Student: The target is a PqqD family protein from Bacteroidales, possibly one domain of it: MRIRKGFVLRKICGEWVIEGEGLEQIDFNKLVILNTSAAYLWEQVEEKEFSVEQLADLLIKRYGIARELAVRDAASLCEQWVKVGLVE

The starting design is a 64-residue minibinder: NRALEIIVAYWKEIRAIEAALGIPPPNEQILMSKEDLEDLGRRVYRYLGPEPAREFERALRALQ

The two are predicted to dock like this:
């Protein structure tokens, strides 16, 4: 899967926020706020194709959590990104 | 984007107030739908009063 073009991560009032550009900005009717780990993952995989396993590996490397937890968290994050329409 | 800054600032303020009241935010909430944003506006009214709520509502309309 891949992050769709037209979405950028910005820091606004100390929070990591996804902003749409151009037509995505006009049609965006949701506010997406990423926690620190989700923002880290976004930065690592923007402009790239990625998998749940690759996100899980990034979480393990960065935060030292157990693989079972990393896979569950990565899968949950991907589900949310699909639901919002951030990924293709 | 000035409207988005206003919305995020109010979201942070409401989160802090509710945390102080012992109302935990959802740990997994990274998405606010239109309905969630309208509910946030009602909480702005409840905690901060009508003038902040009008500012918040104007910011929401500017994004749409």

How does it sit?

Tutor: Its first helix lies against target Ile12, Cys13 and Glu15, with binder Trp11 also reaching target Ile33. Further along, binder Ile30 and Met32 make backbone hydrogen bonds with target Ile33 and Leu31, respectively. All structures and binding changes here are computed, not measured.

Student: The first step is L31G. The binder's loop residue Leu31 rests against target Lys30 and Val84. Does this undermine what the design already does well?

Tutor: No, it is predicted to build on it, so L31G is kept. Glycine only grazes target Leu31, Val32 and Val84. Its flexibility may let the loop settle more comfortably.

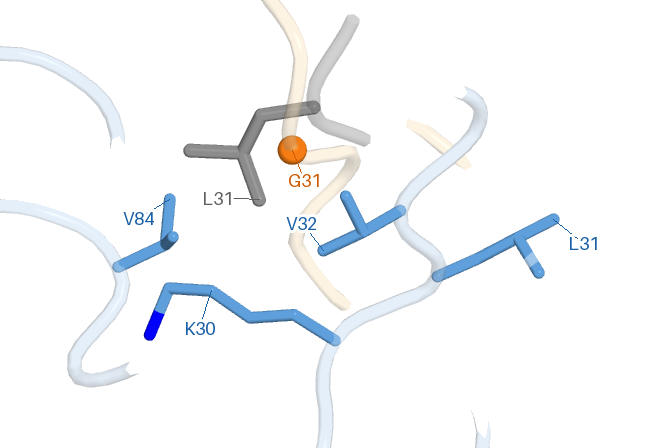
L31G beside target Lys30, Leu31, Val32 and Val84, with the old side chain gray, the new one orange and target residues blue. Dashes in these pictures mark polar contacts in a single prediction; the text follows the consensus of the predictions, so the two can differ.

Student: In the first helix, binder Val8 touches target Ile12 and Glu15. Does V8L disrupt association?

Tutor: Yes, predicted association is severely disrupted. No reliable bound arrangement emerges, so there are no new contacts to read. Perhaps the longer leucine cannot fit where valine does.

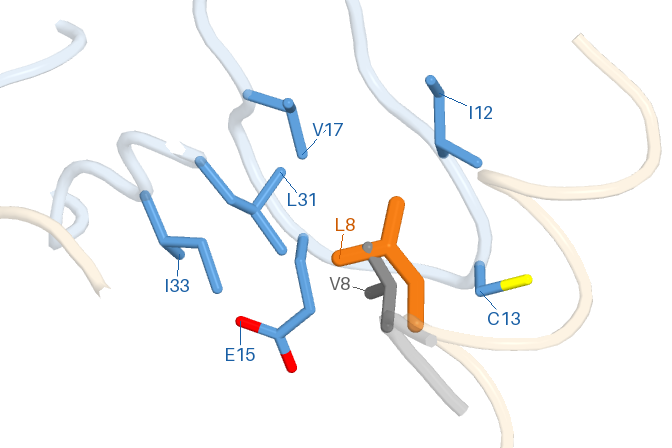
V8L among target Ile12, Cys13, Glu15 and Val17.

Student: Binder Ala9 just brushes target Cys13, and binder Gly31 has those light loop contacts. Do A9W and G31P together make it stickier?

Tutor: No, it is modelled as less sticky, and its placement is uncertain. Tryptophan adds bulk and proline restricts the backbone, but this step cannot separate their effects.

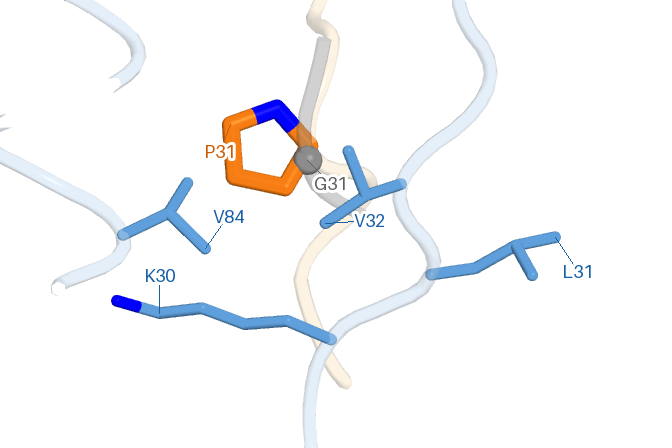
G31P near target Lys30, Leu31, Val32 and Val84.

Student: Glu35, in the binder's strand, has no lasting contact with the target. Is the binder improved by E35V?

Tutor: It appears so in the predictions, and E35V is carried forward. Binder Val35 touches target Leu31 and forms a backbone hydrogen bond with it, replacing the one from binder Met32. The pose shifts: binder Gly31 bonds with the backbone of target Asn35, binder Ile30 moves from target Gln80 to Asp73 and Ser76, and binder Lys12 loses a salt bridge to target Glu15. Valine suits strands and nonpolar neighbors, which may favor this new pairing.

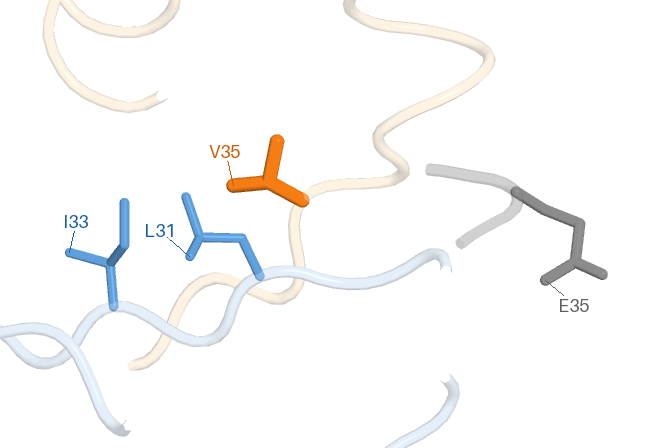
E35V near target Leu31 and Ile33, with the old binder laid onto the new pose.

Student: In that strand, binder Ser33 now shares a backbone hydrogen bond with target Ile33. Does S33T undermine the best design so far?

Tutor: No, it keeps pace in predicted binding, but is not adopted. Threonine retains the bond, which needs no particular side chain, and binder Val8 picks up target Leu31.

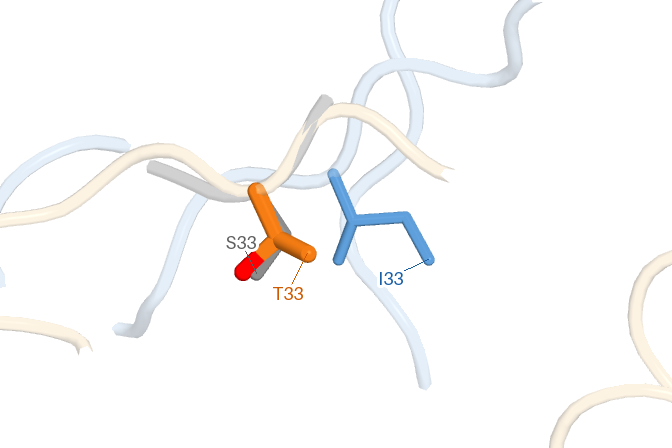
S33T opposite target Ile33.

Student: Next come N27D and K34V. Binder Asn27, in the loop, makes no regular target contact, while Lys34, in the strand, touches target Val84. Do they disrupt association?

Tutor: No, predicted association is promoted, and both stay. Asp27 remains off the interface, and Val34 meets target Lys30 as well as Val84. Valine may steady the strand and remove a positive charge near that target lysine, though neither substitution is tested alone.

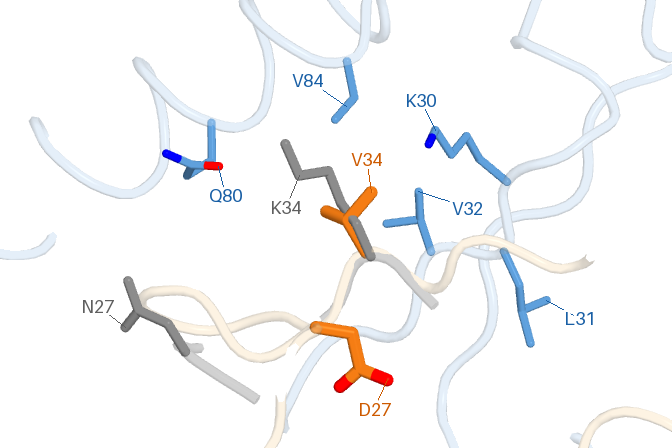
K34V and N27D, with target Lys30, Val32, Gln80 and Val84.

Student: Ile7, in the binder's first helix, lightly touches target Leu31. Does I7R make it stickier?

Tutor: No, less sticky by prediction. Arginine also just grazes target Leu31, and binder Val8 gains contact there. The contacts don't explain the loss, though a charge may be unwelcome in nonpolar surroundings.

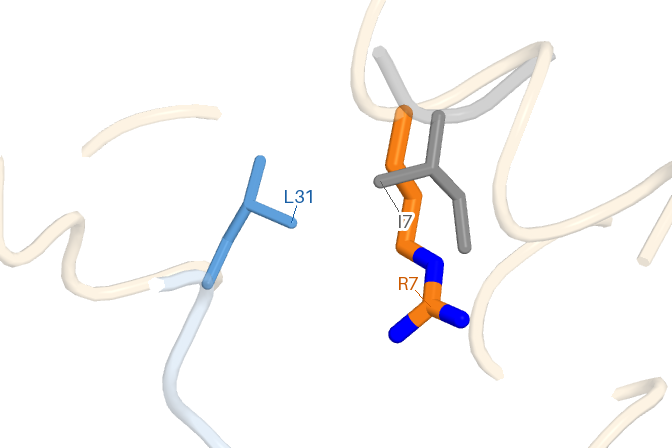
I7R beside target Leu31.

Student: In the same helix, binder Leu4 contacts target Ile12 and Glu19, and binder Arg15 forms a salt bridge with target Glu15. Is the binder improved by L4I with R15K?

Tutor: It appears not; predicted binding hardly changes, and neither is kept. Ile4 holds on to target Ile12 but not Glu19, and Lys15 has no persistent partner. The lost contacts may contribute little.

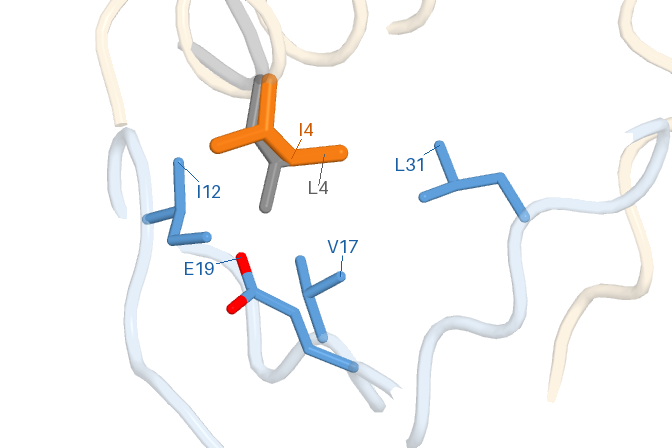
L4I near target Ile12, Val17, Glu19 and Leu31.

Student: Binder Gln29, in the loop, lies against target Gln80, and binder Val35 pairs with target Leu31. Do Q29K and V35L undermine the best design so far?

Tutor: No, they are predicted to build on it, and both are adopted. Lys29 still touches target Gln80. Leu35 keeps its hold on target Leu31 and reaches Ile33 too, while binder Leu4 gains target Leu31. Fuller coverage of this nonpolar patch is a plausible reason, but the credit belongs to the pair.

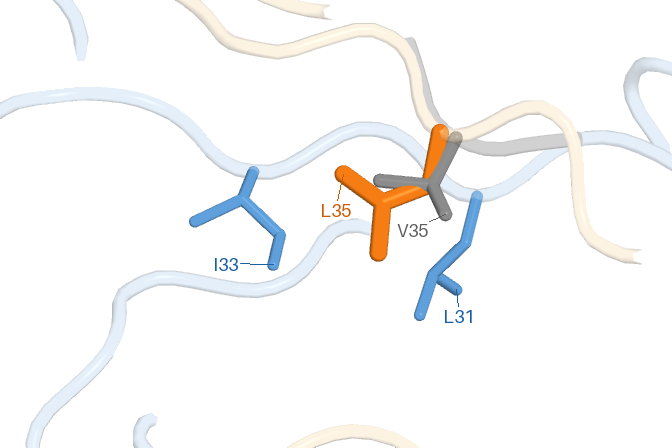
V35L against target Leu31 and Ile33.

Student: Binder Ile30, in the loop, rests on target Asp73 and Ser76, and binder Ser33 bonds with target Ile33. Do I30P and S33T disrupt association?

Tutor: Yes, association is disrupted in the prediction. Pro30 only skims target Ser76 and Leu77, Thr33 keeps the backbone bond, and binder Val34 makes added contact with target Lys30. This step alone cannot say which substitution is responsible.

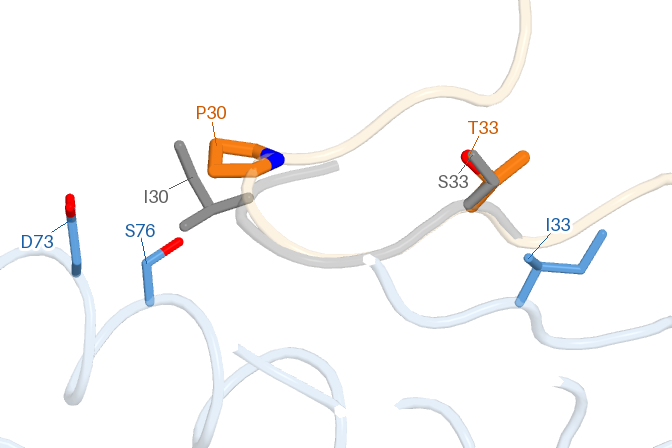
S33T and I30P, with target Ile33, Asp73 and Ser76.

Student: Leu37, in the binder's second helix, touches target Asn29 and Lys30 and has a backbone hydrogen bond with that asparagine. Does L37Y make it stickier?

Tutor: No, it is predicted to be far less sticky. Tyrosine touches target Asn29, Lys30 and Leu31, but the backbone bond disappears. Despite some new contacts elsewhere, binder Leu4 loses target Leu31, binder Leu35 loses target Ile33, and binder Arg15 loses its salt bridge. The large ring probably unsettles the neighboring packing.

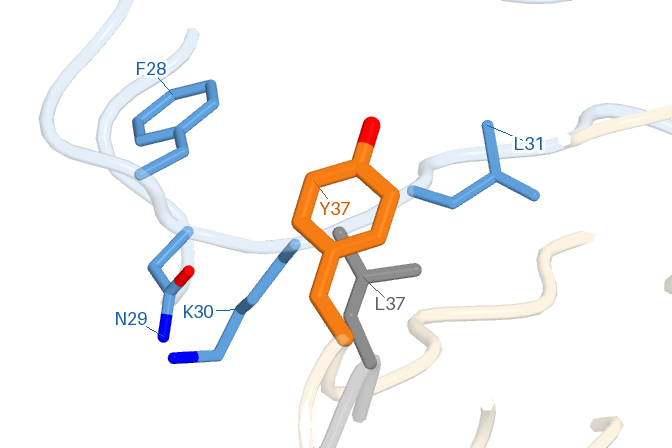
L37Y near target Phe28, Asn29, Lys30 and Leu31.

Student: Is the binder improved by I30P alone, replacing the isoleucine that meets target Asp73 and Ser76?

Tutor: It appears not; the predicted binding is about the same, and Ile30 stays. Proline lies against target Ser76 and Gln80, so this loop position seems able to trade one contact for another.

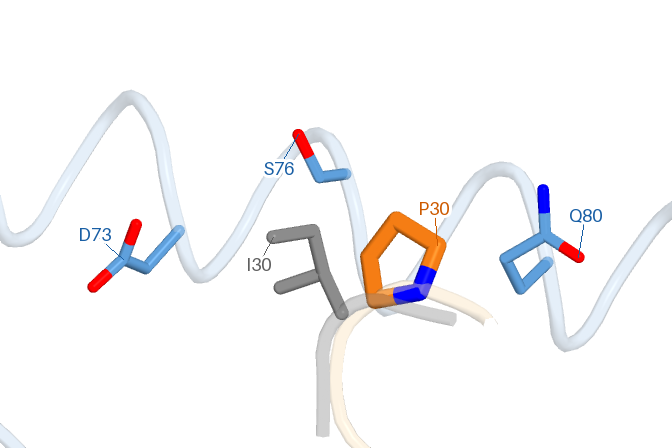
I30P near target Asp73, Ser76 and Gln80.

Student: What about I30P with L37Y, changing the binder's contacts with target Asp73 and Ser76 and with Asn29 and Lys30? Do they undermine the best design so far?

Tutor: Yes, they are predicted to undermine it badly. The Pro30 backbone hydrogen-bonds to target Gln80, but Tyr37 again touches target Leu31 and lacks the backbone bond to Asn29. Binder Leu4 and Leu35 lose the same contacts as before. Given the single substitutions, tyrosine is the likely cause.

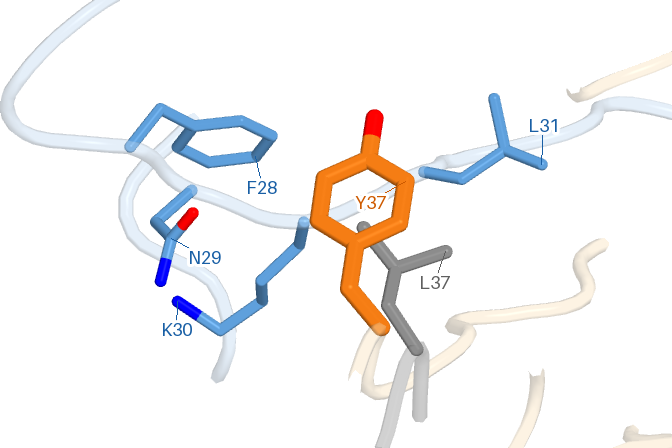
L37Y, made with I30P, beside target Phe28, Asn29, Lys30 and Leu31.

Student: Does S33T alone disrupt association in the best design so far, where binder Ser33 still pairs with target Ile33?

Tutor: Yes, modelled association is disrupted. The backbone bond survives, and binder Val34 and Gln64 add contacts with target Lys30 and Phe28, respectively, so the contacts offer no explanation. Threonine was neutral earlier, which suggests its effect depends on the surrounding sequence. It could also account for the loss when paired with I30P.

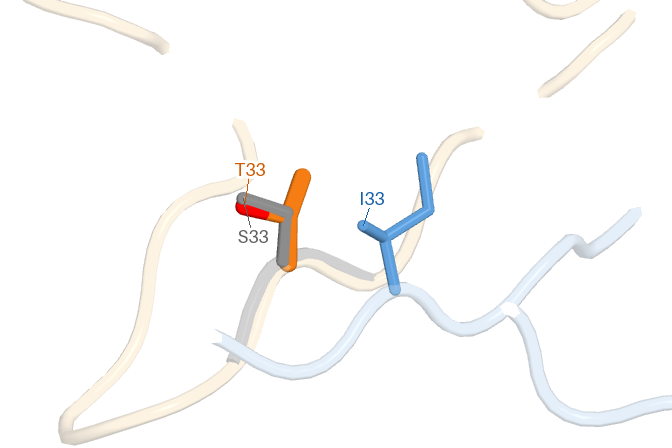
S33T facing target Ile33.

Student: Binder Ser33 and Leu37 make backbone bonds with target Ile33 and Asn29, respectively. Do S33T and L37Y together make it stickier?

Tutor: No, far less sticky in the prediction. Thr33 keeps its bond, while Tyr37 loses its own and touches target Leu31. Once more, binder Leu4 and Leu35 give up contacts with the nonpolar patch. That recurring pattern points mainly to tyrosine.

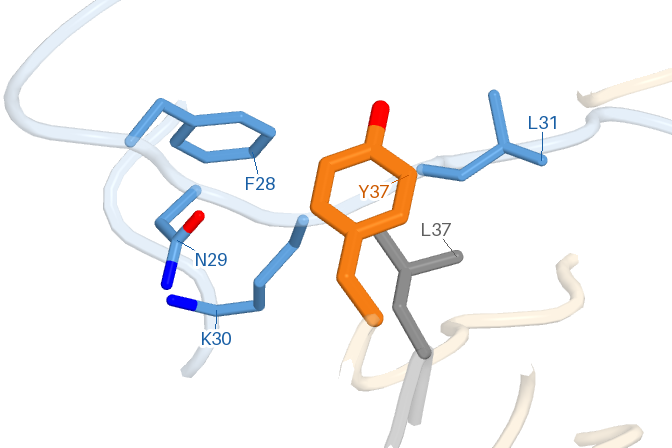
L37Y, made with S33T, near target Phe28, Asn29, Lys30 and Leu31.

Student: Back in the first helix, binder Ala9 brushes target Cys13. Is the binder improved by A9S?

Tutor: It appears not; predicted binding stays level, and alanine remains. Serine touches target Cys13 just as lightly, though binder Glu5 loses target Ile12. A small polar group seems tolerable at this edge.

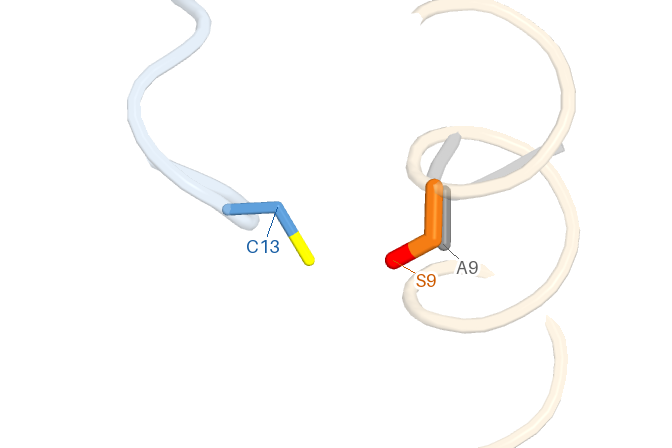
A9S beside target Cys13.

Student: Binder Arg15 has its salt bridge with target Glu15. Does R15K alone undermine the best design so far?

Tutor: No, it is expected to keep pace, and is not adopted. The shorter lysine makes no sustained target contact. As in the step with L4I, this salt bridge seems dispensable.

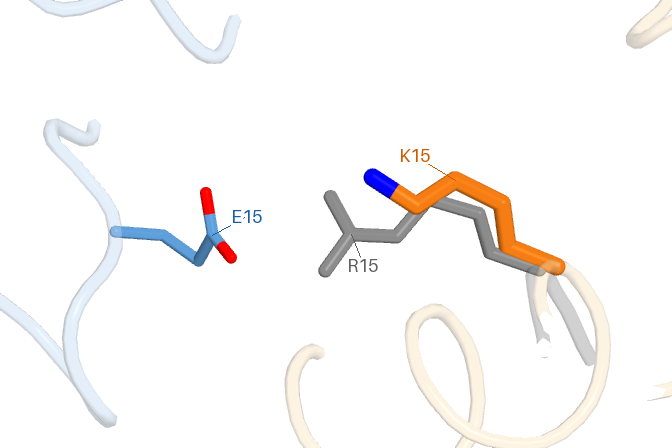
R15K near target Glu15.

Student: Which design comes out best overall?

Tutor: The one carrying N27D, Q29K, L31G, K34V and E35L, the last by way of valine. Its interface is confidently modelled, and its predicted binding is far better than at the start: NRALEIIVAYWKEIRAIEAALGIPPPDEKIGMSVLDLEDLGRRVYRYLGPEPAREFERALRALQ

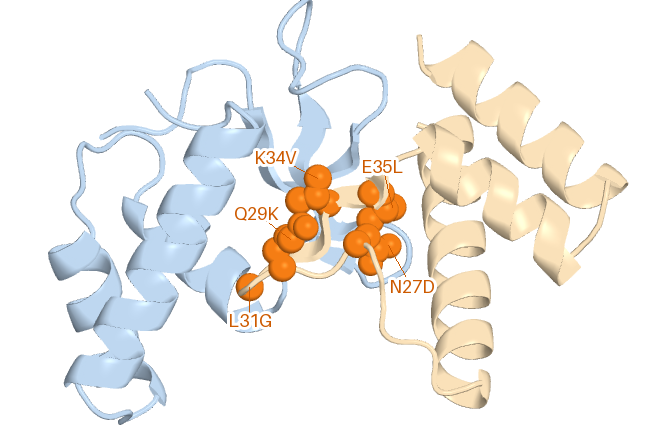
The whole final complex, with the target pale blue, the binder pale orange and side chains that differ from the start as orange spheres.

Student: What does this target want from a binder?

Tutor: The predictions favor a strand running along the target's own, with backbone bonds from binder Gly31, Ser33, Leu35 and Leu37 to target Asn35, Ile33, Leu31 and Asn29, respectively. They favor glycine leading into that strand and an aliphatic side chain at position 35, over target Leu31 and Ile33. Binder Met32 nestles among target Val32, Leu34, Gln80, Trp81 and Val84, binder Val34 touches Val84, and binder Asp36 forms a salt bridge with target Lys30, though positions 32 and 36 are never varied.

In the first helix, the favored design sets nonpolar Leu4, Val8 and Trp11 against the target surface from Ile12 to Ile33, with binder Lys12 bonding to target Cys13 and Glu15. Binder positions 4, 9, 15 and 30 tolerate some change. Above all, the predictions disfavor enlarging binder Val8 to leucine or Leu37 to tyrosine. They also count against arginine at 7, A9W combined with G31P, and threonine at 33 in the final design.